A nanobody against a Parafrankia monooxygenase

An arginine on one of the target's strands is the landmark of this site, with the nanobody's CDR3 lying against it. The target is the antibiotic biosynthesis monooxygenase of Parafrankia sp. EUN1f. Every structure and binding effect described here is computed, not measured.

Target sequence: MSSVIIVHYKVKPGFEEHVAHSLARMVEPTRAEPGNLAYNVCRSPQDPAVFAIYEEYVDAAAVTAHASSDYFEHWLKNETLPYLEERRRHDLVAL

Starting nanobody: QVQLVESGGGLVQAGGSLRLSCAASGFTLSDYLVWWYRQAPGKEREWVAAINTGDGTTWYADSVKGRFTISRDNAKNTVYLQMNSLKPEDTAVYYCNVNEFDENLNIIDYWGQGTQVTVSA

The two are predicted to dock like this:
């Protein structure tokens, strides 16, 4: 069964476009990973500070490979997380 | 244990200046975003300035831009907020804040106790 991650972000006021840019930089390299099945960055049409990401990987090892990448460290850990007001992650499996 | 201590608050006339300090202990501030927030009575807490202590990049809220300057002294493990051209609207308790992340990337907030700034007309 594939591993699914749904993550929700609320961005600090004034950093919405910084985070949007950083998350956009994640898309192409993540989708190029052998174990990635989906990587969809989404933004609320009502609140520019609210984002969600739908991610799907072949297995847990593929999730670890994604989280160990240099673009994850740069764009997610260094250029996204510090600008968040809230973060919530759900780990799921595809039925 | 992580601790942040603000100091330098006080009473000042409009147009005056104050310099706030945020001293950290239990960790090194280098490579962190350090935030200054303020909270006026009956209002929500709002950020006003931030600095990346690693590369020195700074951000300011529009309400303080051009009047406040955030800076760092990594040797003293301290961040400063220079507040010039103070207005009565700047009256608030000022807090410094650092975010950390646990192994699951959950946000861990550290706050100081705050320092009172009162700007009289």
């Amino acid at each position: 069964m594939s591993s699914v991650i749904i993550v929700h972000y609320k961005v600090k006021p004034g950093f919405e476009e910084h985070v949007a840019h950083s998350l956009a930089r994640m898309v192409e390299p993540t989708r190029a990973e052998p174990g990635n099945l989906a990587y969809n960055v989404c933004r609320s049409p009502q609140d520019p500070a609210v984002f969600a990401i739908y991610e799907e990987y072949v297995d847990a090892a593929a999730v670890t490979a994604h989280a160990s990448s240099d673009y994850f460290e740069h764009w997610l850990k260094n250029e996204t997380l510090p600008y968040l007001e809230e973060r919530r992650r759900h780990d799921l499996v595809a039925l | 244990q992580v601790q942040l201590v603000e100091s330098g608050g006080g009473l000042v006339q409009a147009g005056g200046s104050l310099r706030l300090s945020c001293a950290a202990s239990g960790f090194t501030l280098s490579d962190y975003l350090v935030w200054w927030y303020r909270q006026a009575p009956g209002k929500e807490r709002e950020w006003v300035a931030a600095i990346n202590t690693g590369d020195g990049t700074t951000w300011y809220a529009d309400s303080v831009k051009g009047r406040f300057t955030i800076s760092r002294d990594n040797a003293k493990n301290t961040v400063y907020l220079q507040m010039n051209s103070l207005k009565p609207e700047d009256t608030a308790v000022y807090y410094c804040n650092v975010n950390e992340f646990d192994e699951n990337l959950n946000i861990i907030d550290y706050w100081g106790q705050g320092t009172q700034v009162t700007v009289s007309a």

Numbering is sequential along each chain, with no antibody scheme applied. The binder's CDR3 meets target Arg87 and nearby Phe72, Leu81 and Leu84. Binder Trp35, Tyr37, Trp47 and Trp59 gather around a second patch, formed by target Lys12, Pro13, Phe15 and Tyr83. Substitutions are always in the binder, and each variant is built on the incumbent, the best design so far.

Variant 1 combines Asn99Gln and Leu105Gly. Asn99 hydrogen-bonds to target Lys12, while Leu105 rests against target Phe72 and Leu81. The predicted interaction loses strength against the incumbent. Gln99 only grazes the target, and Gly105 keeps the backbone hydrogen bond to Arg87 but has no side chain to bury. Either change could be responsible.

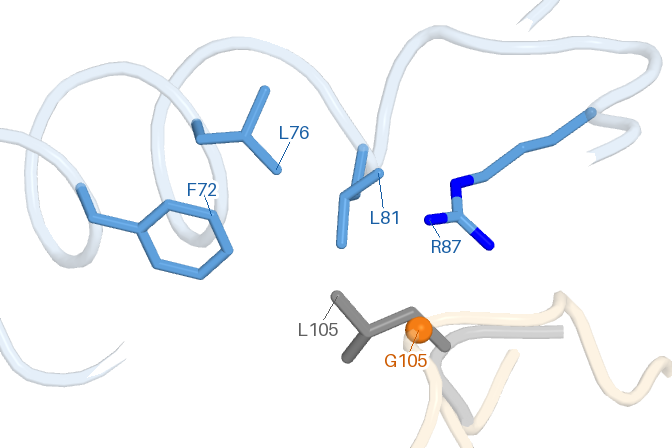
Leu105Gly near target Phe72, Leu81 and Arg87, with the old side chain gray, the new one orange and target residues blue. Each close-up shows one of several predicted models, with close polar atoms joined by dashes; the text goes by what most predictions agree on, which may be fewer bonds.

Variant 2 makes Asn99Ser and Ile107Leu, replacing the partner of target Lys12 and an isoleucine seated against target Leu84, Glu86 and Arg87. I'd call the pair a heavy loser for predicted binding. No reliable complex emerges, so the contacts offer no explanation.

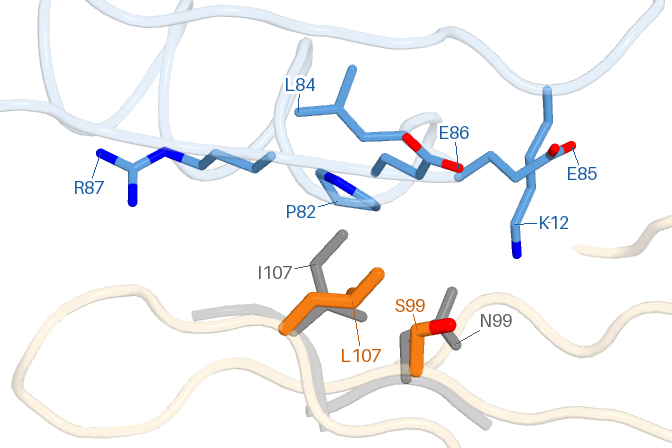
Ile107Leu and Asn99Ser with target Lys12, Leu84, Glu86 and Arg87.

Variant 3 carries Trp35Gln and Phe101Tyr. Trp35 lies against target Lys12, Phe15 and Tyr83, and Phe101 against target Leu81. With these substitutions, the binder is predicted to grip far worse, and its placement becomes uncertain. Losing the broad indole surface seems a bigger disturbance than adding a hydroxyl, but the two are not separated.

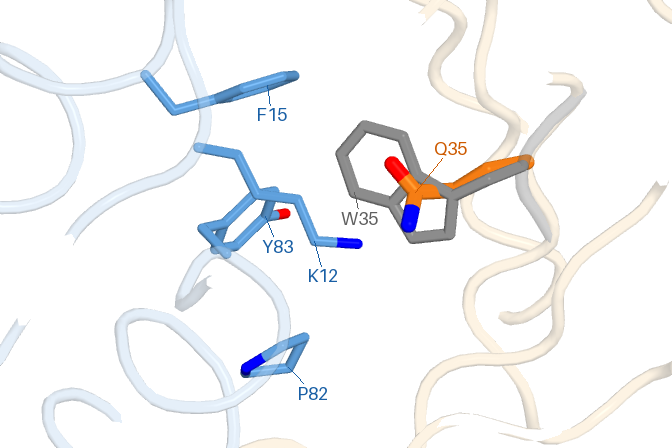
Trp35Gln, laid onto the earlier design's pose, with target Lys12, Phe15 and Tyr83.

Variant 4 joins Leu33Met to Asn99Gln. Leu33, in CDR1, leans on target Pro82 and Tyr83, and Asn99 bonds to target Lys12. The modelled interaction gains strength, and this becomes the incumbent. Met33 only brushes the same partners, while Gln99 sits loosely among target Lys12, Leu81, Pro82 and Leu84. These lighter contacts do not explain the gain.

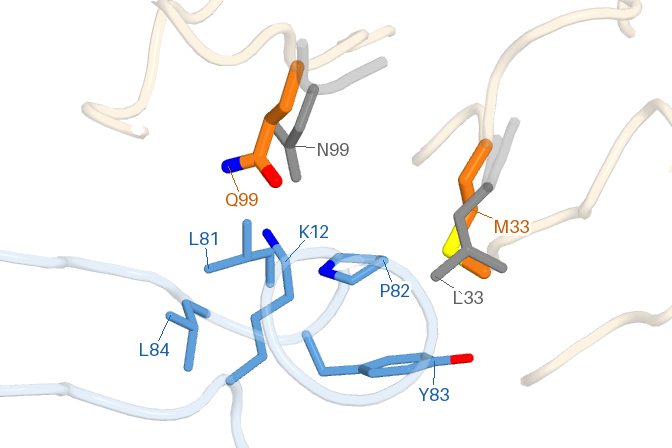
Asn99Gln and Leu33Met with target Lys12, Leu81, Pro82, Tyr83 and Leu84.

Variant 5 introduces Leu105Gly and Asn106Arg. Leu105 now nestles against target Phe72, Leu81 and Arg87, and Asn106 just reaches Arg87. I'd call this a large predicted loss for binding. The complex cannot be placed with confidence. Stripping out a hydrophobic anchor and putting positive charge near an arginine are both plausible causes.

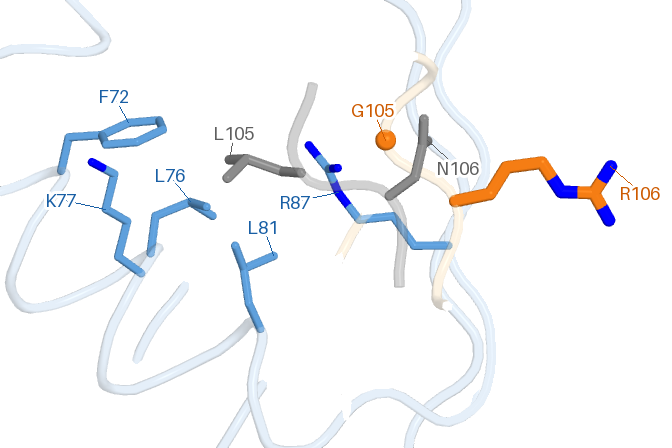
Leu105Gly and Asn106Arg with target Phe72, Leu81 and Arg87.

Variant 6 pairs Thr53Ser with Asn106Arg. Thr53, in CDR2, has no steady contact, and Asn106 skims target Arg87. This binder is expected to grip worse than the incumbent. Ser53 stays out of the interface and Arg106 makes only a glancing contact with Arg87. I suspect the like charges are a poor match.

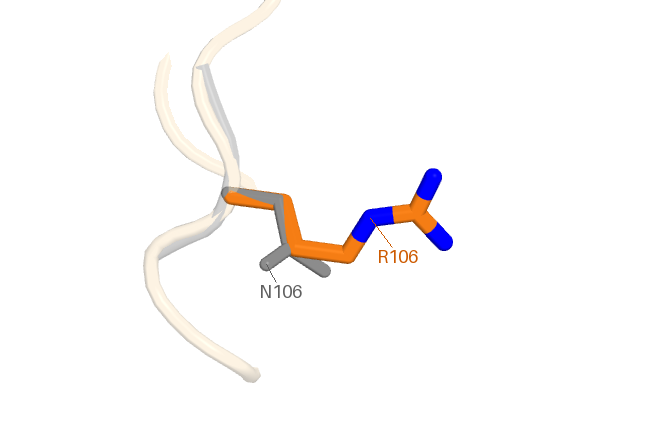
Asn106Arg, with no target residue close enough to be drawn.

Variant 7 combines Glu100Asp, Leu105Gly and Asn106Arg. Glu100 has no regular partner, Leu105 covers target Phe72, Leu81 and Arg87, and Asn106 sits at the edge of Arg87. The computed interaction is far weaker than the incumbent's. As in variant 5, no dependable pose appears, so shortening the acid at 100 brings no apparent rescue.

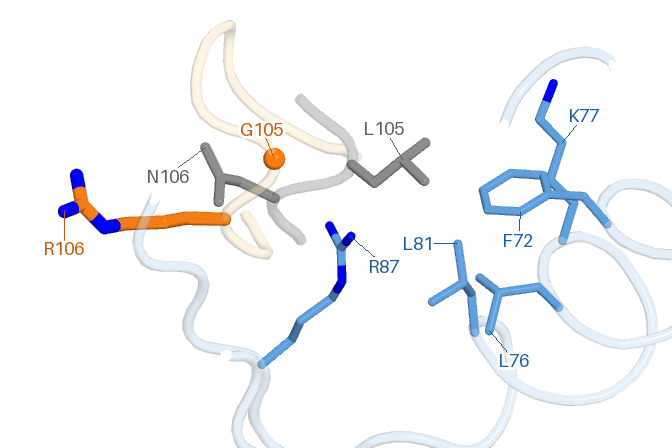
Leu105Gly and Asn106Arg beside target Phe72, Leu76, Leu81 and Arg87.

Variant 8 makes Gln99Asn and Asn104Arg. Gln99 lightly touches target Lys12 and its surroundings, and Asn104 bonds through its backbone to target Arg87. I'd call the pair a loser for predicted binding. Asn99 recovers the Lys12 hydrogen bond and Arg104 keeps the backbone bond, but binder Leu105 loses its packing with Arg87. The added positive charge may be unwelcome, though the reversion could also cost something.

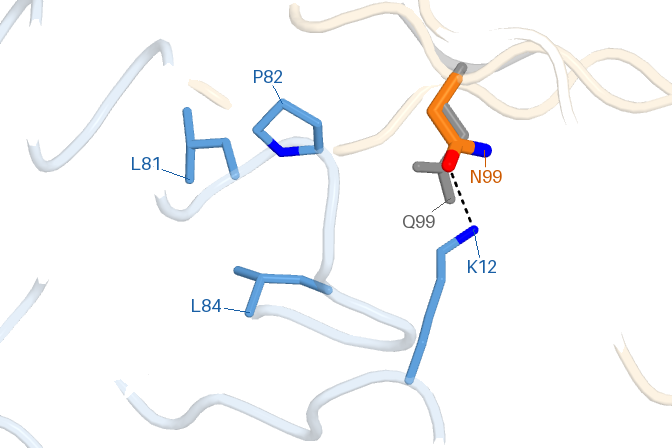
Gln99Asn with target Lys12, Leu81, Pro82 and Leu84.

Variant 9 carries Glu100Asp and Asn106Arg, changing a residue without steady contact and one that grazes target Arg87. With these, the modelled grip is worse. Neither new side chain finds a firm partner. The variant differs from the much poorer variant 7 only in keeping Leu105, which argues that the leucine matters.

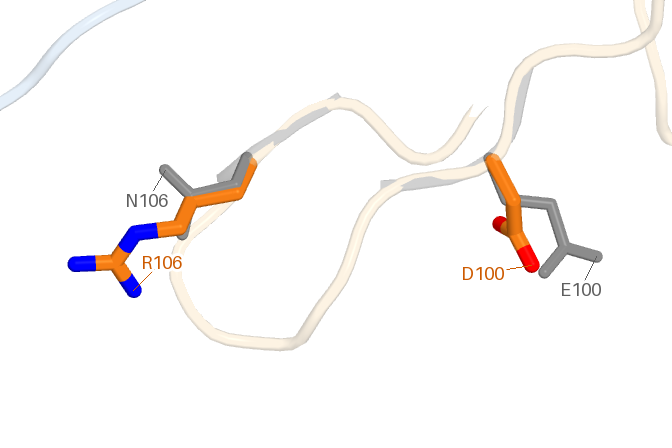
Asn106Arg and Glu100Asp, with no target residue near enough to be drawn.

Variant 10 enlarges two CDR3 residues through Gln99Tyr and Phe101Trp. Gln99 sits loosely by target Lys12, Leu81, Pro82 and Leu84, and Phe101 rests on Leu81. The predicted interaction loses a great deal of strength. No trustworthy pose results. Two bigger rings may crowd this target loop, but that is a guess.

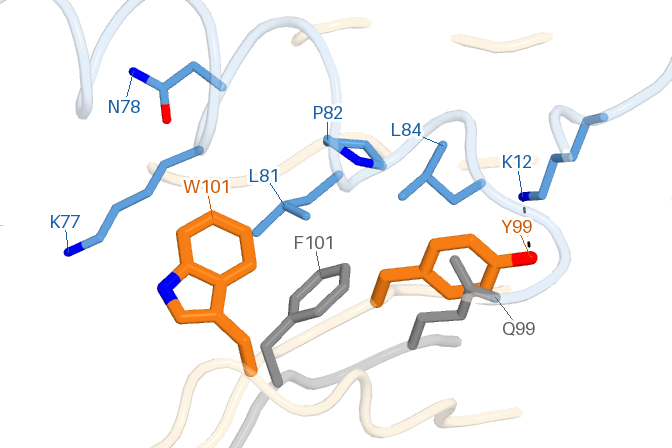
Gln99Tyr and Phe101Trp with target Lys12, Leu81, Pro82 and Leu84.

Variant 11 brings together Thr53Ser, Leu105Gly and Asn106Arg. Thr53 has no steady partner, Leu105 meets target Phe72, Leu81 and Arg87, and Asn106 brushes Arg87. I'd call this a severe loser in the prediction, with no settled binding position. Only the glycine separates it from the milder loss of variant 6, again suggesting that Leu105 anchors the loop.

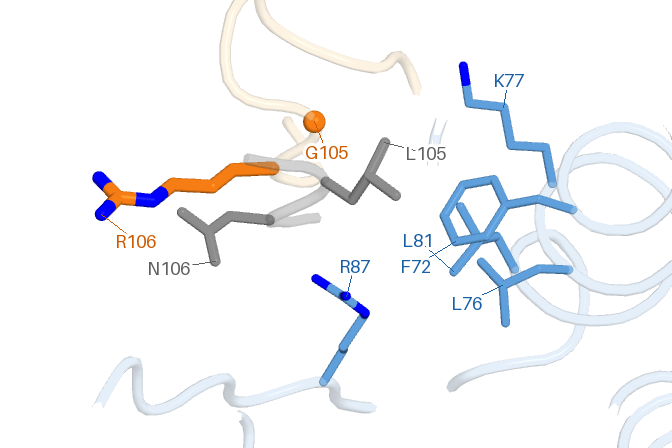
Leu105Gly and Asn106Arg, laid onto the earlier design's pose, with target Phe72, Leu81 and Arg87.

Variant 12 makes Met33Val and Gln99Asn. Met33 skims target Pro82 and Tyr83, and Gln99 is in light contact around target Lys12. The binder is predicted to grip worse. Yet Val33 sits against Pro82 and Asn99 regains its Lys12 bond, so the contacts do not account for the loss. As in variant 8, restoring that bond is not enough.

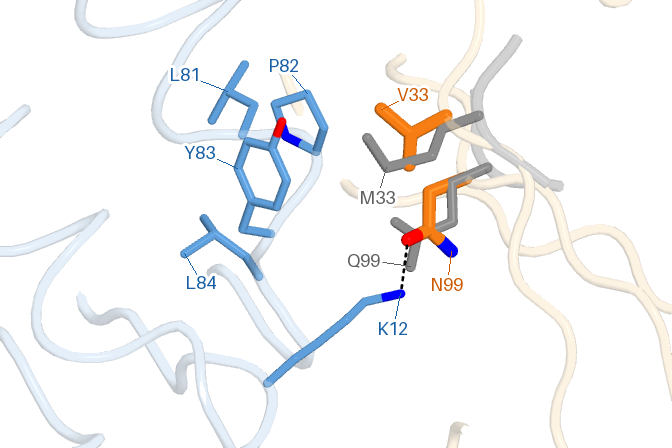
Gln99Asn and Met33Val with target Lys12, Pro82 and Tyr83.

Variant 13 combines Trp35Asn, Leu105Phe and Ile107Leu. On the target, Trp35 covers Lys12, Phe15 and Tyr83; Leu105 meets Phe72, Leu81 and Arg87; and Ile107 meets Leu84, Glu86 and Arg87. The computed interaction weakens sharply. Phe105 additionally reaches target Lys77, and Leu107 forms a main-chain bond with Arg87. Asn35 bonds to Lys12 but gives up the aromatic packing, while binder Tyr37 and Trp47 lose their hydrogen bonds to target Lys12 and Pro13. Disruption of that patch probably outweighs the new contacts.

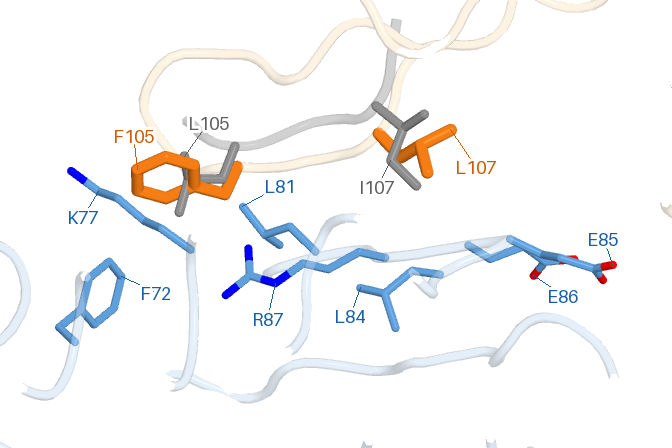
Leu105Phe and Ile107Leu with target Phe72, Lys77, Leu81, Leu84 and Arg87.

Variant 14 changes the same positions with Trp35Phe, Leu105Asp and Ile107Leu. The outgoing residues cover the target's Phe15 patch, its Phe72 and Leu81 pair, and its strand at Glu86 and Arg87, respectively. I'd call the set a major predicted loss. No credible complex forms in the model. A carboxylate against Phe72 and Leu81 would be costly to desolvate, though the other substitutions may contribute.

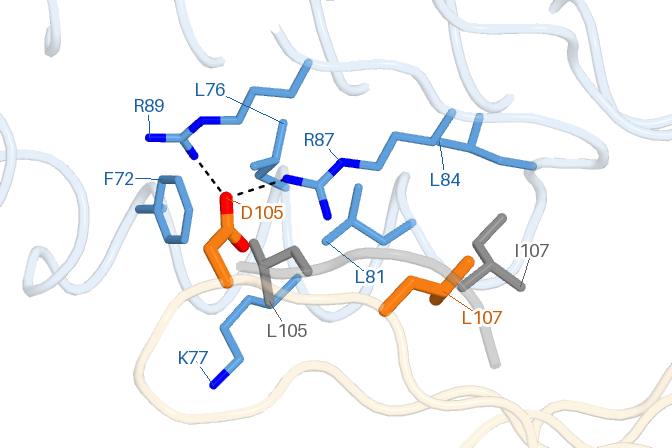
Leu105Asp and Ile107Leu with target Phe72, Leu81, Leu84 and Arg87.

Variant 15 introduces Gln99Arg and Asn106Asp, where the incumbent lightly touches the target around Lys12 and at Arg87. With this pair, the expected grip is far worse. Asp106 forms a salt bridge with Arg87, and Arg99 bonds to the backbone of target Leu84, but it also brings positive charge close to Lys12. Binder Leu105 and Ile107 both lose some packing. Repulsion at 99 is the likeliest culprit.

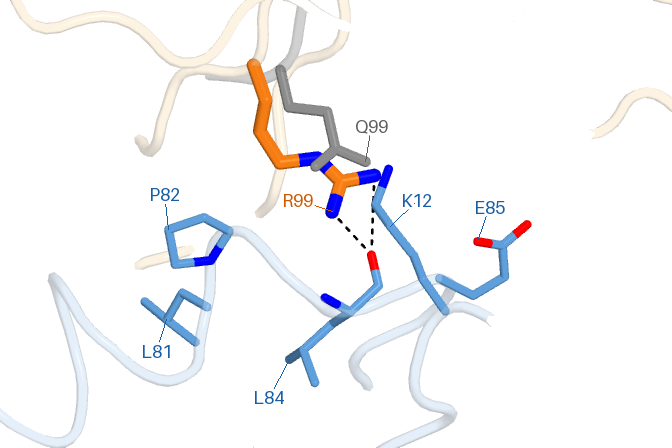
Gln99Arg with target Lys12, Leu84 and Glu85.

Variant 16 carries Phe101Tyr, Asn104Leu and Asn106Asp. Phe101 rests on target Leu81, Asn104 bonds through its backbone to target Arg87, and Asn106 grazes that arginine. The predicted interaction gains strength, making this the new incumbent. Tyr101 keeps the packing and adds a hydrogen bond to the Leu81 backbone. Leu104 keeps the backbone bond and leans on target Arg89. Asp106 forms a salt bridge with Arg87, lies against target Arg88 and Arg89, and bonds to the Arg89 backbone, although binder Leu105 loses its Arg87 packing. An acid should suit this basic strand, but no single substitution can take the credit.

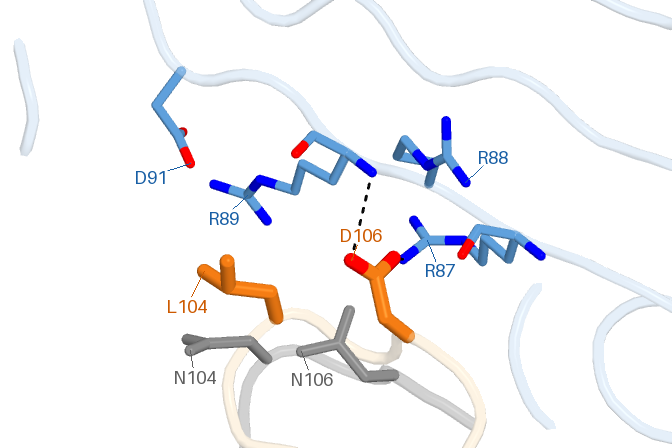
Asn106Asp and Asn104Leu with target Arg87, Arg88 and Arg89.

Variant 17 makes Tyr101Lys and Asp109Ala. Tyr101 both contacts and hydrogen-bonds to target Leu81, while Asp109 only brushes target Glu85. I'd call this a heavy loser for modelled binding. The binder has no convincing placement. A flexible, charged lysine is probably a poor stand-in for a ring against leucine.

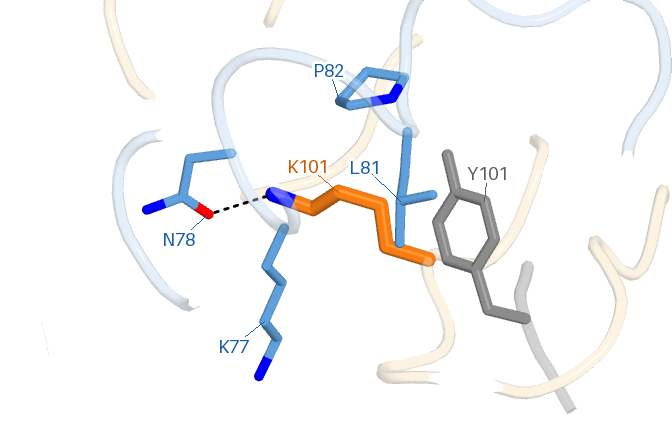
Tyr101Lys with target Lys77, Asn78, Leu81 and Pro82.

Variant 18 tries Tyr101Gly and Asp109Glu, again replacing the ring on target Leu81 and the acid beside target Glu85. The binder is predicted to grip far worse, and the pose is again unresolved. Loss of the ring is common to both variants and seems the likely cause, although position 109 changes each time too.

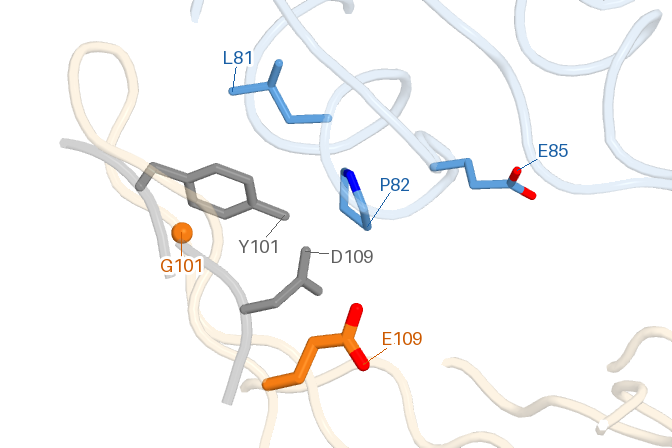
Tyr101Gly and Asp109Glu with target Leu81, Pro82 and Glu85.

Variant 19 combines Tyr101Phe, Leu104Tyr and Asp106Lys. Tyr101 bonds to target Leu81, Leu104 leans on target Arg89, and Asp106 pairs with target Arg87. The computed interaction falls far below the incumbent's. Phe101 keeps the packing without the hydrogen bond, Tyr104 loses the Arg89 contact, and Lys106 scarcely reaches Arg87. Binder Tyr37 and Gln99 also lose hydrogen bonds to target Glu85 and Leu84, despite some recovered packing elsewhere. Reversing the charge beside the target's arginines is my main suspect.

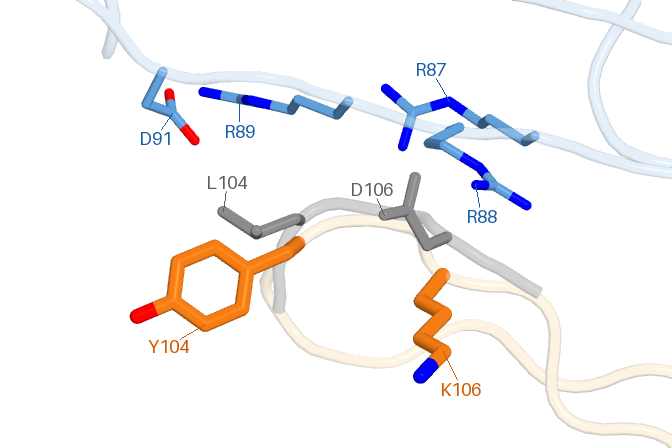
Leu104Tyr and Asp106Lys with target Arg87, Arg88 and Arg89.

The best design overall is variant 16, carrying Leu33Met, Asn99Gln, Phe101Tyr, Asn104Leu and Asn106Asp. Its interface is modelled with confidence, and its predicted binding is far better than that of the starting nanobody.

Final nanobody: QVQLVESGGGLVQAGGSLRLSCAASGFTLSDYMVWWYRQAPGKEREWVAAINTGDGTTWYADSVKGRFTISRDNAKNTVYLQMNSLKPEDTAVYYCNVQEYDELLDIIDYWGQGTQVTVSA

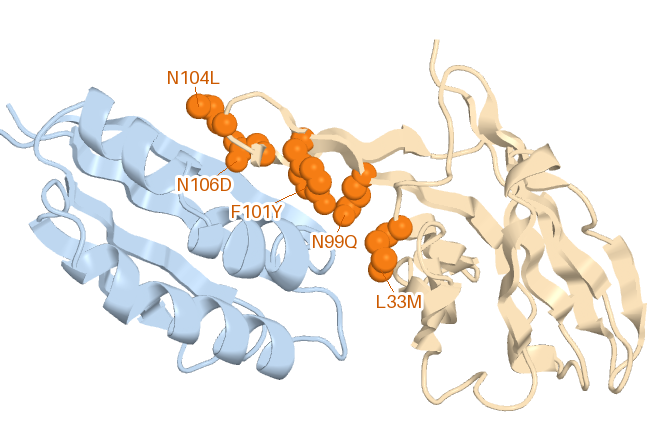
The whole final complex, with the target pale blue, the binder pale orange and side chains that differ from the start as orange spheres.

The predictions favor a CDR3 that follows the target's arginine-rich strand, with backbone hydrogen bonds from binder positions 104 and 105 to Arg87. Leucine at 105, against target Phe72 and Leu81, has the clearest support. The other preferences come from combined substitutions: aspartate at 106 facing target Arg87, leucine at 104 against Arg89, isoleucine at 107 beside Leu84 and Glu86, and tyrosine at 101 on Leu81. Glutamine at 99, bonded to the target's Leu84 backbone, is favored together with methionine at 33. Around target Lys12, Phe15 and Tyr83, the best design retains its aromatic Trp35, Tyr37, Trp47 and Trp59.

The predictions argue against positive charge at binder positions 99, 104 and 106, where the target is already basic. They also disfavor glycine or an acid at 105, removing the ring at 101, and replacing Trp35. Here an added hydrogen bond or salt bridge does not appear to make up for lost packing or a nearby charge clash.